# Changing a minibinder against the flagellar protein FliL

The target was the flagellar protein FliL from Gammaproteobacteria.

Target sequence: MQRRRLSLLLIAALLLPFTVSAEEDEAPANQTAYVEMKPSFVGTIGTGPRIQYLKADVALRTEDPAAVSRIEYHDPLIRNALVTLFARQTTDDLSSMDGKEALRATALETVQAVLTEEEGAPLVDDLLFTNLIVQ

Starting binder sequence: SEESLENLSPEERERRVKRWLYYNLLGNYPGGEFPEDITPEEDARLDELMAKNPDIKKLFEEQLAKLQ

Predicted structure:
């Protein structure tokens, strides 16, 4: 019963000092950094006598610049995983913006899984296609 | 644009898939240009990689099947 009367105290404590202090205390000390994967990924889409080529340029975003060297160290594992993912795409998968976004999201999860296995943390918070061409 | 594959021999299809795998997995090509072919040294390195890594060999076989 006494705790339910804390409504008056919650008005004073709830809205202003706690929320503002938490926001200010969490001001980021980290800066965004990007790891561009080179060379471009190249693959084929489709089957049979006519196929199309996929070319993808990938950048990995991290909010921890100290992680850049660890991400780069694992380049071969990350590349292997992404090559496998891209090799399984179909023309239908990449015919729309929704399909391209689904691929981007899956690629991000794929990289995060590799890095979690190797480093204990995902290290990367986003994956960007800086170029994505189907020809 | 699209490329026709009907006239590729089985050997040419295999060499093409090996070129893709080497470029994507092992290549460090300045300028990022996709090569027209692989060298005998690159071919041997890829064969060694596949012999030691069943998952990579499986990927090779899947990609080869796409070219028929």
């Amino acid at each position: 019963m006494q705790r339910r009367r804390l409504s008056l105290l919650l008005i004073a404590a709830l809205l202003l000092p706690f929320t503002v202090s938490a926001e200010e205390d969490e001001a980021p000390a980290n800066q965004t950094a990007y790891v561009e994967m080179k060379p471009s990924f190249v693959g084929t889409i489709g089957t049979g006598p006519r196929i199309q080529y996929l070319k993808a340029d990938v950048a990995l975003r991290t909010e921890d610049p100290a992680a850049v060297s660890r991400i780069e160290y694992h380049d071969p594992l990350i590349r292997n995983a992404l090559v496998t993912l891209f090799a399984r795409q179909t023309t239908d998968d990449l015919s729309s913006m929704d399909g391209k976004e689904a691929l981007r999201a899956t690629a991000l999860e794929t990289v995060q899984a590799v890095l979690t296995e190797e480093e204990g943390a995902p290290l990367v918070d986003d994956l960007l296609f800086t170029n994505l061409i189907v020809q | 644009s699209e490329e026709s594959l009907e006239n590729l021999s089985p050997e040419e299809r295999e060499r093409r898939v090996k070129r893709w795998l080497y470029y994507n997995l092992l290549g460090n090509y300045p300028g990022g240009e996709f090569p027209e072919d692989i060298t005998p040294e690159e071919d041997a390195r890829l064969d060694e990689l596949m012999a030691k890594n069943p998952d990579i060999k499986k990927l090779f076989e899947e990609q080869l099947a796409k070219l028929q």

All structures and binding outcomes described here were predicted by computation rather than measured.

## Trial 1

E3K+Y23Q gave a predicted loss against the starting design, the first baseline. The changes reversed a loop charge and removed an aromatic ring from the binder's first helix. Neither design could be placed reliably on FliL, so contacts could not explain the result.

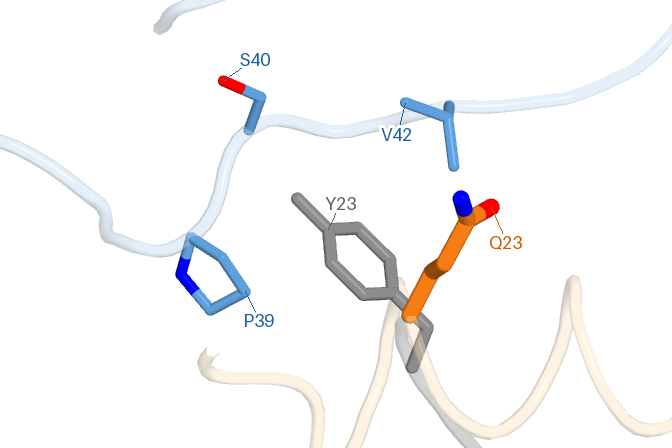
Y23Q near target Pro39, Ser40 and Val42, with the old side chain gray, the new one orange and target residues blue. The close-ups each come from a single predicted structure, whose polar contacts are dashed; the text follows the consensus of the predictions, so the two can differ.

## Trial 2

S1Q+E2Q+N24V was inferior to the baseline by the score. Two glutamines entered the binder's N-terminal loop, and valine replaced a polar amide in the first helix. The binding geometry remained uncertain, leaving the cause unclear.

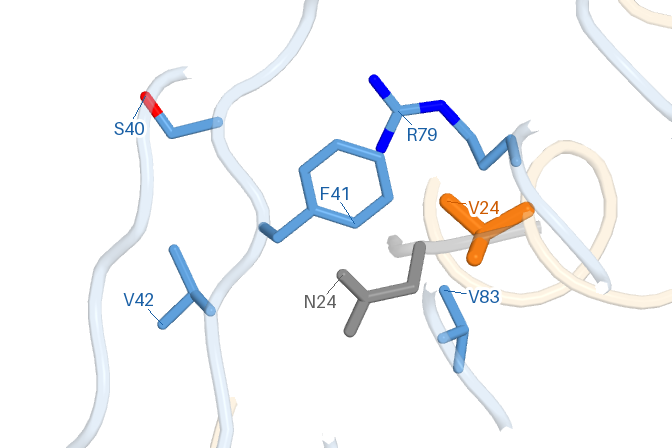
N24V with target Ser40, Phe41, Val42, Arg79 and Val83.

## Trial 3

E2Y+Y29W produced a large predicted gain and became the baseline. The binder now had a well-defined position, with its Tyr2 lying against target Arg50, Ile51 and Gln52. A tyrosine ring offers a broad surface to isoleucine and to the hydrocarbon portions of long polar side chains. Binder Trp29 made no consistent target contact, which made Tyr2 the more obvious contributor, although the trial did not separate them.

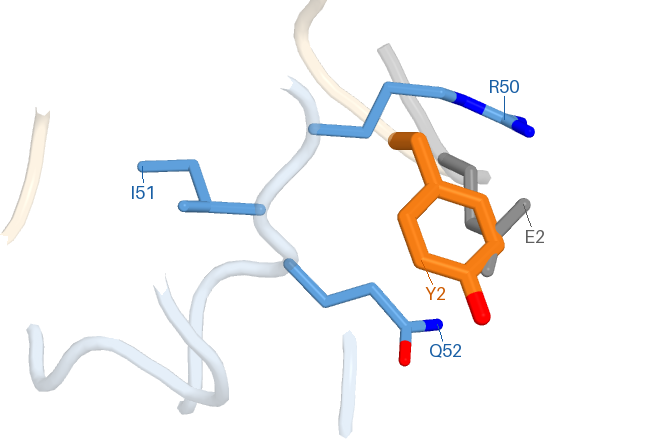
E2Y beside target Arg50, Ile51 and Gln52.

## Trial 4

With L5S+Q63M+L67M came a large predicted loss. In the baseline, binder Leu5 rested on target Pro49 and shared a backbone hydrogen bond with it, Gln63 hydrogen-bonded to target Thr44, and Leu67 met target Ile51. The variant had no reliable placement. Serine offers little nonpolar surface, and methionine lacks glutamine's hydrogen-bonding amide, so several contacts may have suffered together.

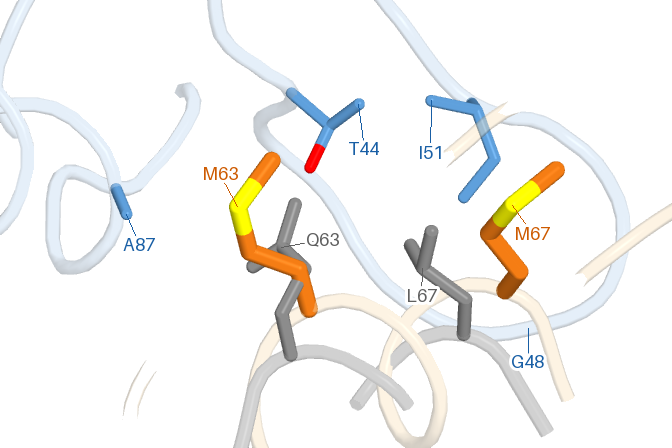
L67M and Q63M with target Thr44, Gly48, Ile51 and Ala87.

## Trial 5

By the score, S1G+Y23F was inferior to the baseline. Binder Ser1 had hydrogen-bonded to the backbone of target Gln135. Binder Tyr23 had bonded to the backbone of target Ser40 while covering Pro39, Ser40 and Val42. Both replacements only grazed the target. Each change removed a hydroxyl group, suggesting that one or both of these polar anchors mattered.

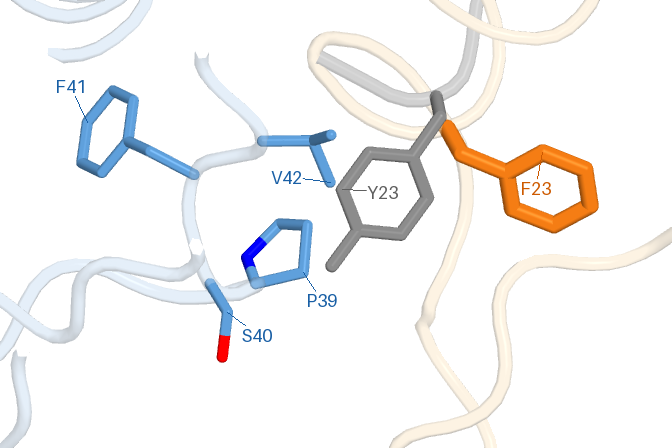
Y23F beside target Pro39, Ser40, Phe41 and Val42.

## Trial 6

Y2E+Y23F led to a large predicted loss. The complex lost its defined arrangement, including the fit of binder Tyr2 against target Arg50 through Gln52. Because Y23F had accompanied a milder loss in trial 5, this pointed to the value of the ring at position 2, even though glutamate might seem a natural partner for arginine.

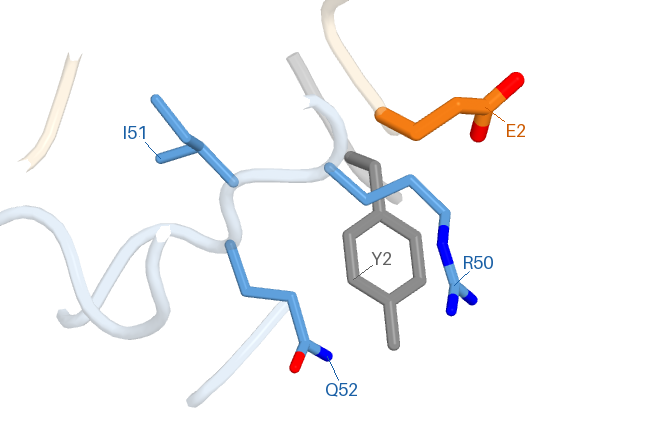
Y2E with target Arg50, Ile51 and Gln52.

## Trial 7

S4N+E36D+K66R was superior by the score, and all three changes were carried forward. Binder Asn4 settled against target Arg50, which serine had only brushed, while position 36 had no lasting contact before or after.

Like the lysine it replaced, binder Arg66 hydrogen-bonded to target Thr44 and the backbones of Gly46 and Ala87. It gave up contact with Thr47 and the backbones of Thr44 and Gly48, but leaned against target Arg88, as flat guanidinium groups can despite their like charges. Elsewhere, binder Leu5, Trp29 and Leu67 gained contacts with target Ile51, Lys55 and Thr47, respectively. No single change could be credited.

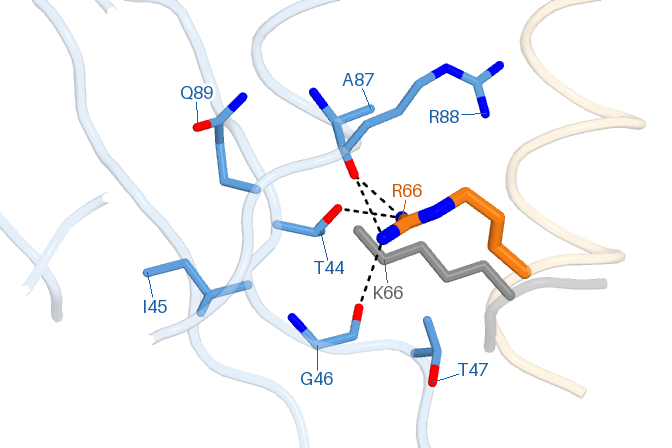
K66R among target Thr44, Gly46, Thr47, Ala87 and Arg88.

## Trial 8

E3F+R19M+G27F was far inferior to the new baseline by the score. Binder Glu3 and Arg19 had both hydrogen-bonded to target Tyr53, and Gly27 had lightly touched target Pro39. The variant could not be positioned with confidence. Removing the tyrosine's polar partners was one plausible cause, and replacing a flexible loop glycine with a bulky ring was another.

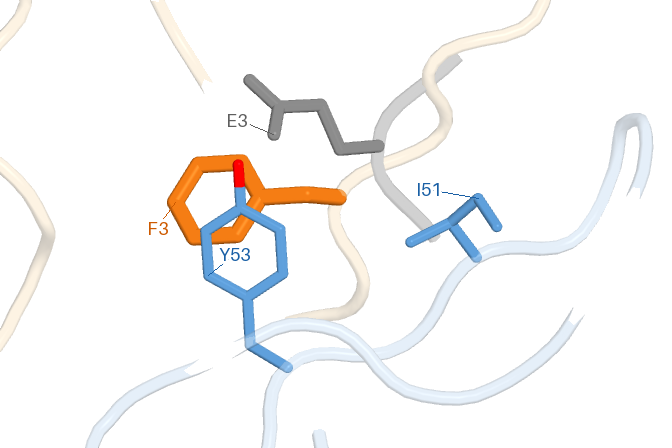
E3F beside target Ile51 and Tyr53.

## Trial 9

E3D+F34M brought a large predicted loss. Binder Asp3 kept glutamate's hydrogen bonds to target Tyr53 and the Ile51 backbone. Binder Phe34, however, had spanned target Val42 and Tyr53, whereas methionine reached only Val42. Binder Trp29 also lost target Lys55 and Gln135, and Asn4 lost target Arg50. New contacts with target Val83 and the Thr44 backbone apparently did not compensate. The Phe34 ring may have helped organize this patch, though the shorter Asp3 could also have contributed to the loss.

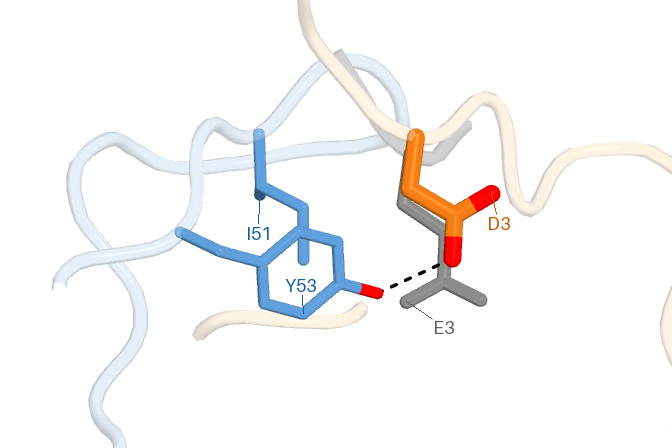
E3D with target Ile51 and Tyr53.

## Trial 10

For W20F+L25W, the predicted loss was large. Binder Trp20 had nestled against target Val42, Val83 and Ala87 and hydrogen-bonded to the Val42 backbone, while Leu25 lay against target Arg79. No dependable arrangement emerged for the variant. Phenylalanine lacks tryptophan's ring NH and some of its surface, and the added bulk at position 25 may have crowded the target helix.

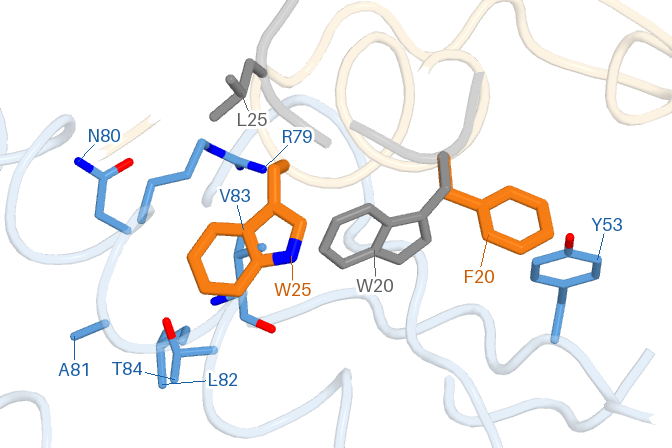
W20F+L25W laid onto the baseline's pose, with target Tyr53 and Arg79 through Thr84.

## Trial 11

S1G+N24V+R66K proved far inferior by the score. Binder Asn24 had hydrogen-bonded to the backbone of target Val42 while touching Val42 and Val83, and the variant's placement was uncertain. Valine cannot form side-chain hydrogen bonds, and its branching suits helices poorly. Since Lys66 had supported a defined complex earlier, the changes at positions 24 and 1 were the likelier causes.

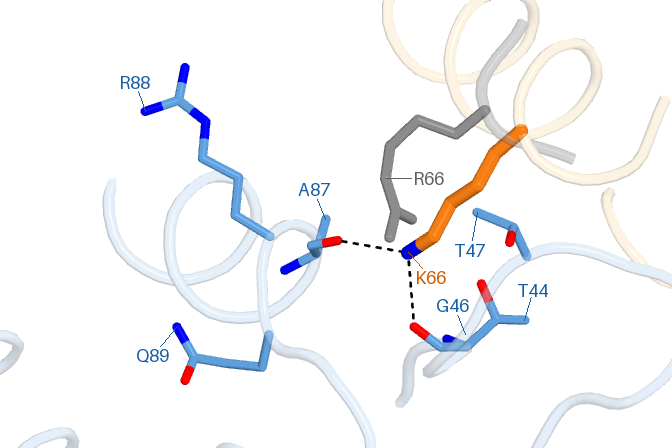
R66K near target Thr44, Gly46, Thr47, Ala87 and Arg88.

## Trial 12

N24I+W29Y resulted in a large predicted loss. It removed the binder's Asn24 amide and shrank the ring at position 29, which had contacted target Val42, Lys55 and Gln135. The binder no longer docked convincingly. The result fitted a need for a hydrogen-bonding side chain at position 24, although that position had not been changed alone.

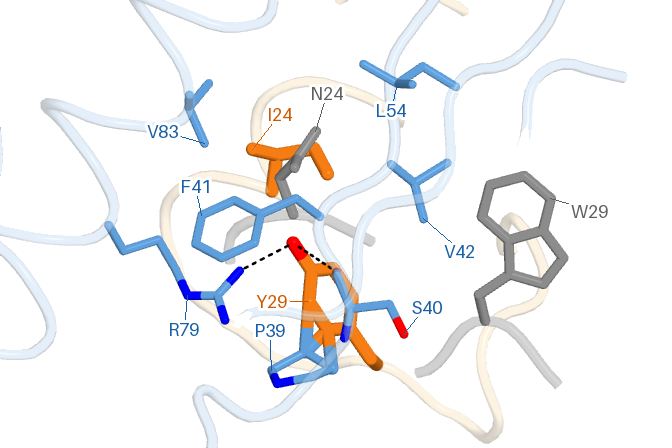
N24I+W29Y with target Pro39 through Val42, Leu54, Arg79 and Val83.

## Trial 13

S1G+L5E+W20I was much inferior to the baseline by the score. Binder Leu5 had covered target Pro49 and Ile51, a nonpolar patch poorly suited to charged glutamate. The hydrogen-bonding side chains of binder Ser1 and Trp20 were also gone. Without a trustworthy model of the new complex, these possible causes could not be distinguished.

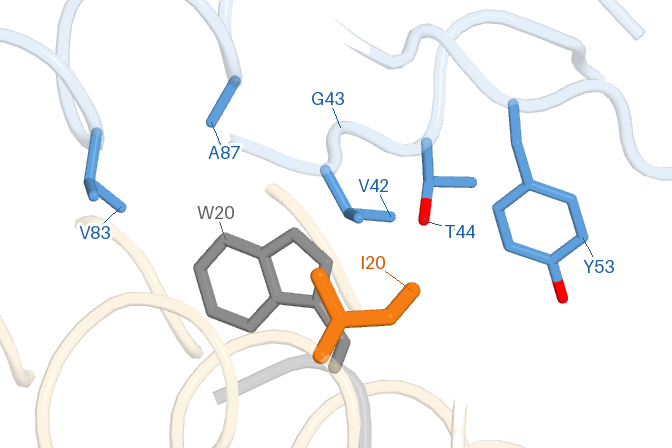
W20I among target Val42, Tyr53, Val83 and Ala87.

## Trial 14

W20I+R66K gave a large predicted loss. Binder Ile20 touched target Val42 and Tyr53 but lacked tryptophan's bond to the Val42 backbone and its reach to Val83 and Ala87. Binder Trp29 parted from target Lys55 and Gln135, and Phe34 from target Tyr53. Binder Lys66 still hydrogen-bonded to target Thr44 and the Ala87 backbone, so losing Trp20 probably mattered more, perhaps by unsettling the other rings.

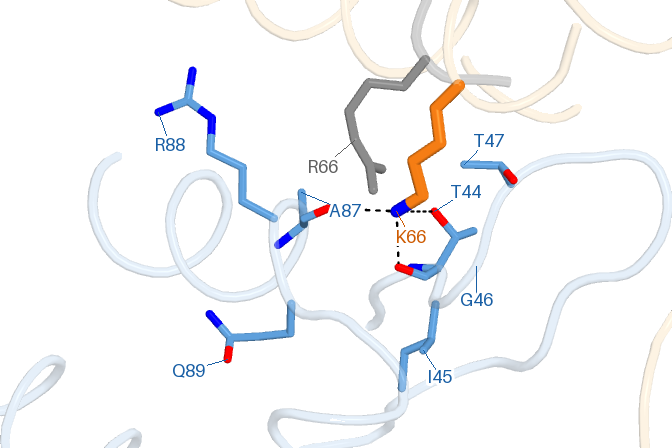
R66K with target Thr44 through Thr47 and Ala87 through Gln89.

## Trial 15

By the score, W20M+E62Q+R66L was far inferior. Binder Glu62 had formed a salt bridge with target Arg88, which neutral glutamine could not reproduce. Nor could methionine and leucine supply the side-chain hydrogen bonds of binder Trp20 and Arg66. The variant found no clear position, and any of these changes could have been responsible.

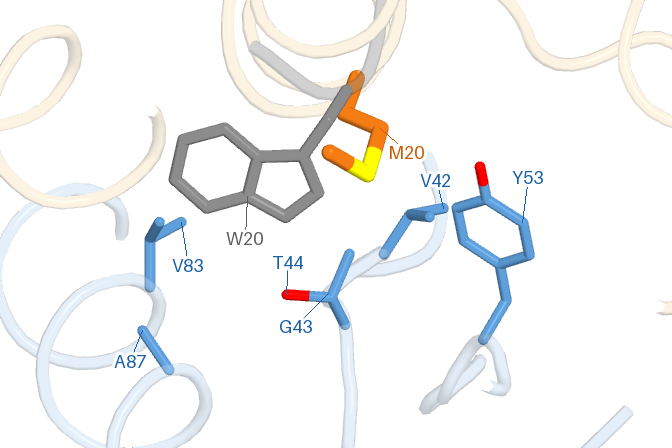
W20M near target Val42, Tyr53, Val83 and Ala87.

## Trial 16

L26I+D55N yielded a large predicted gain and was kept. Binder Ile26 brushed target Pro39, where leucine had made no regular contact. Binder Asn55 grazed target Leu77 as well as Asn80, which aspartate had already skimmed. Elsewhere, binder Gln68 gained a backbone hydrogen bond with target Thr47, and binder Glu6 left target Pro49. These modest differences did not explain the size of the gain.

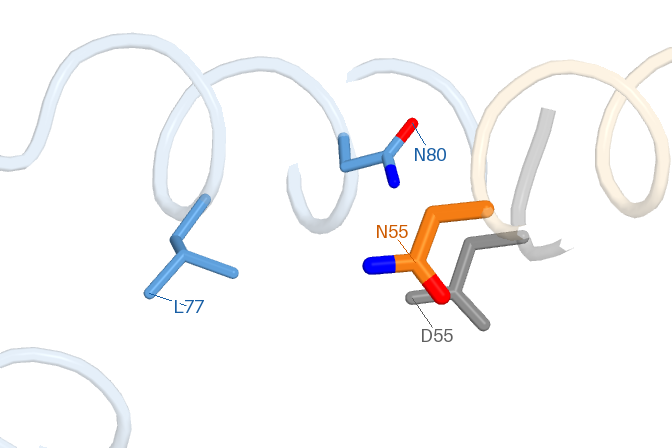
D55N beside target Leu77 and Asn80.

## The final design

The best design came from trial 16 and carried E2Y+S4N+L26I+Y29W+E36D+D55N+K66R. It was far superior to the start by the score, with a confidently predicted interface.

Final binder sequence: SYENLENLSPEERERRVKRWLYYNLIGNWPGGEFPDDITPEEDARLDELMAKNPNIKKLFEEQLARLQ

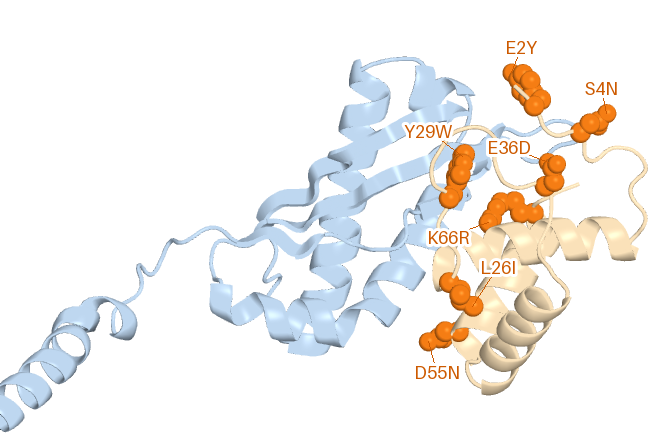
The final complex, with the target pale blue, the binder pale orange and side chains that differ from the start as orange spheres.

## What this target wants from a binder

The predictions favored side chains that combined packing with hydrogen bonds to the target's backbone. In the binder's first helix, these were Trp20 and Asn24, both bonded to target Val42 and resting on Val83. Tyr23, earlier bonded to target Ser40, appeared preferable to phenylalanine. Large aromatics at binder positions 29 and 34 covered target Val42 and Tyr53.

Along target Pro49 through Tyr53, the predictions favored an aromatic ring at binder position 2, a nonpolar Leu5, and the polar partners Glu3 and Arg19. Near the binder's other end, they favored Gln63 for bonding to target Thr44, a long basic residue at 66 beside target Thr47 and Arg88, and Leu67 against target Ile51. Ile26 and Asn55 were favored as a pair, for unclear reasons.

The predictions argued against shrinking the interface rings, replacing hydrogen-bonding side chains with purely nonpolar ones, making position 5 polar, or adding bulk at 25 and 27. Because every trial combined changes, each of these preferences remained an inference.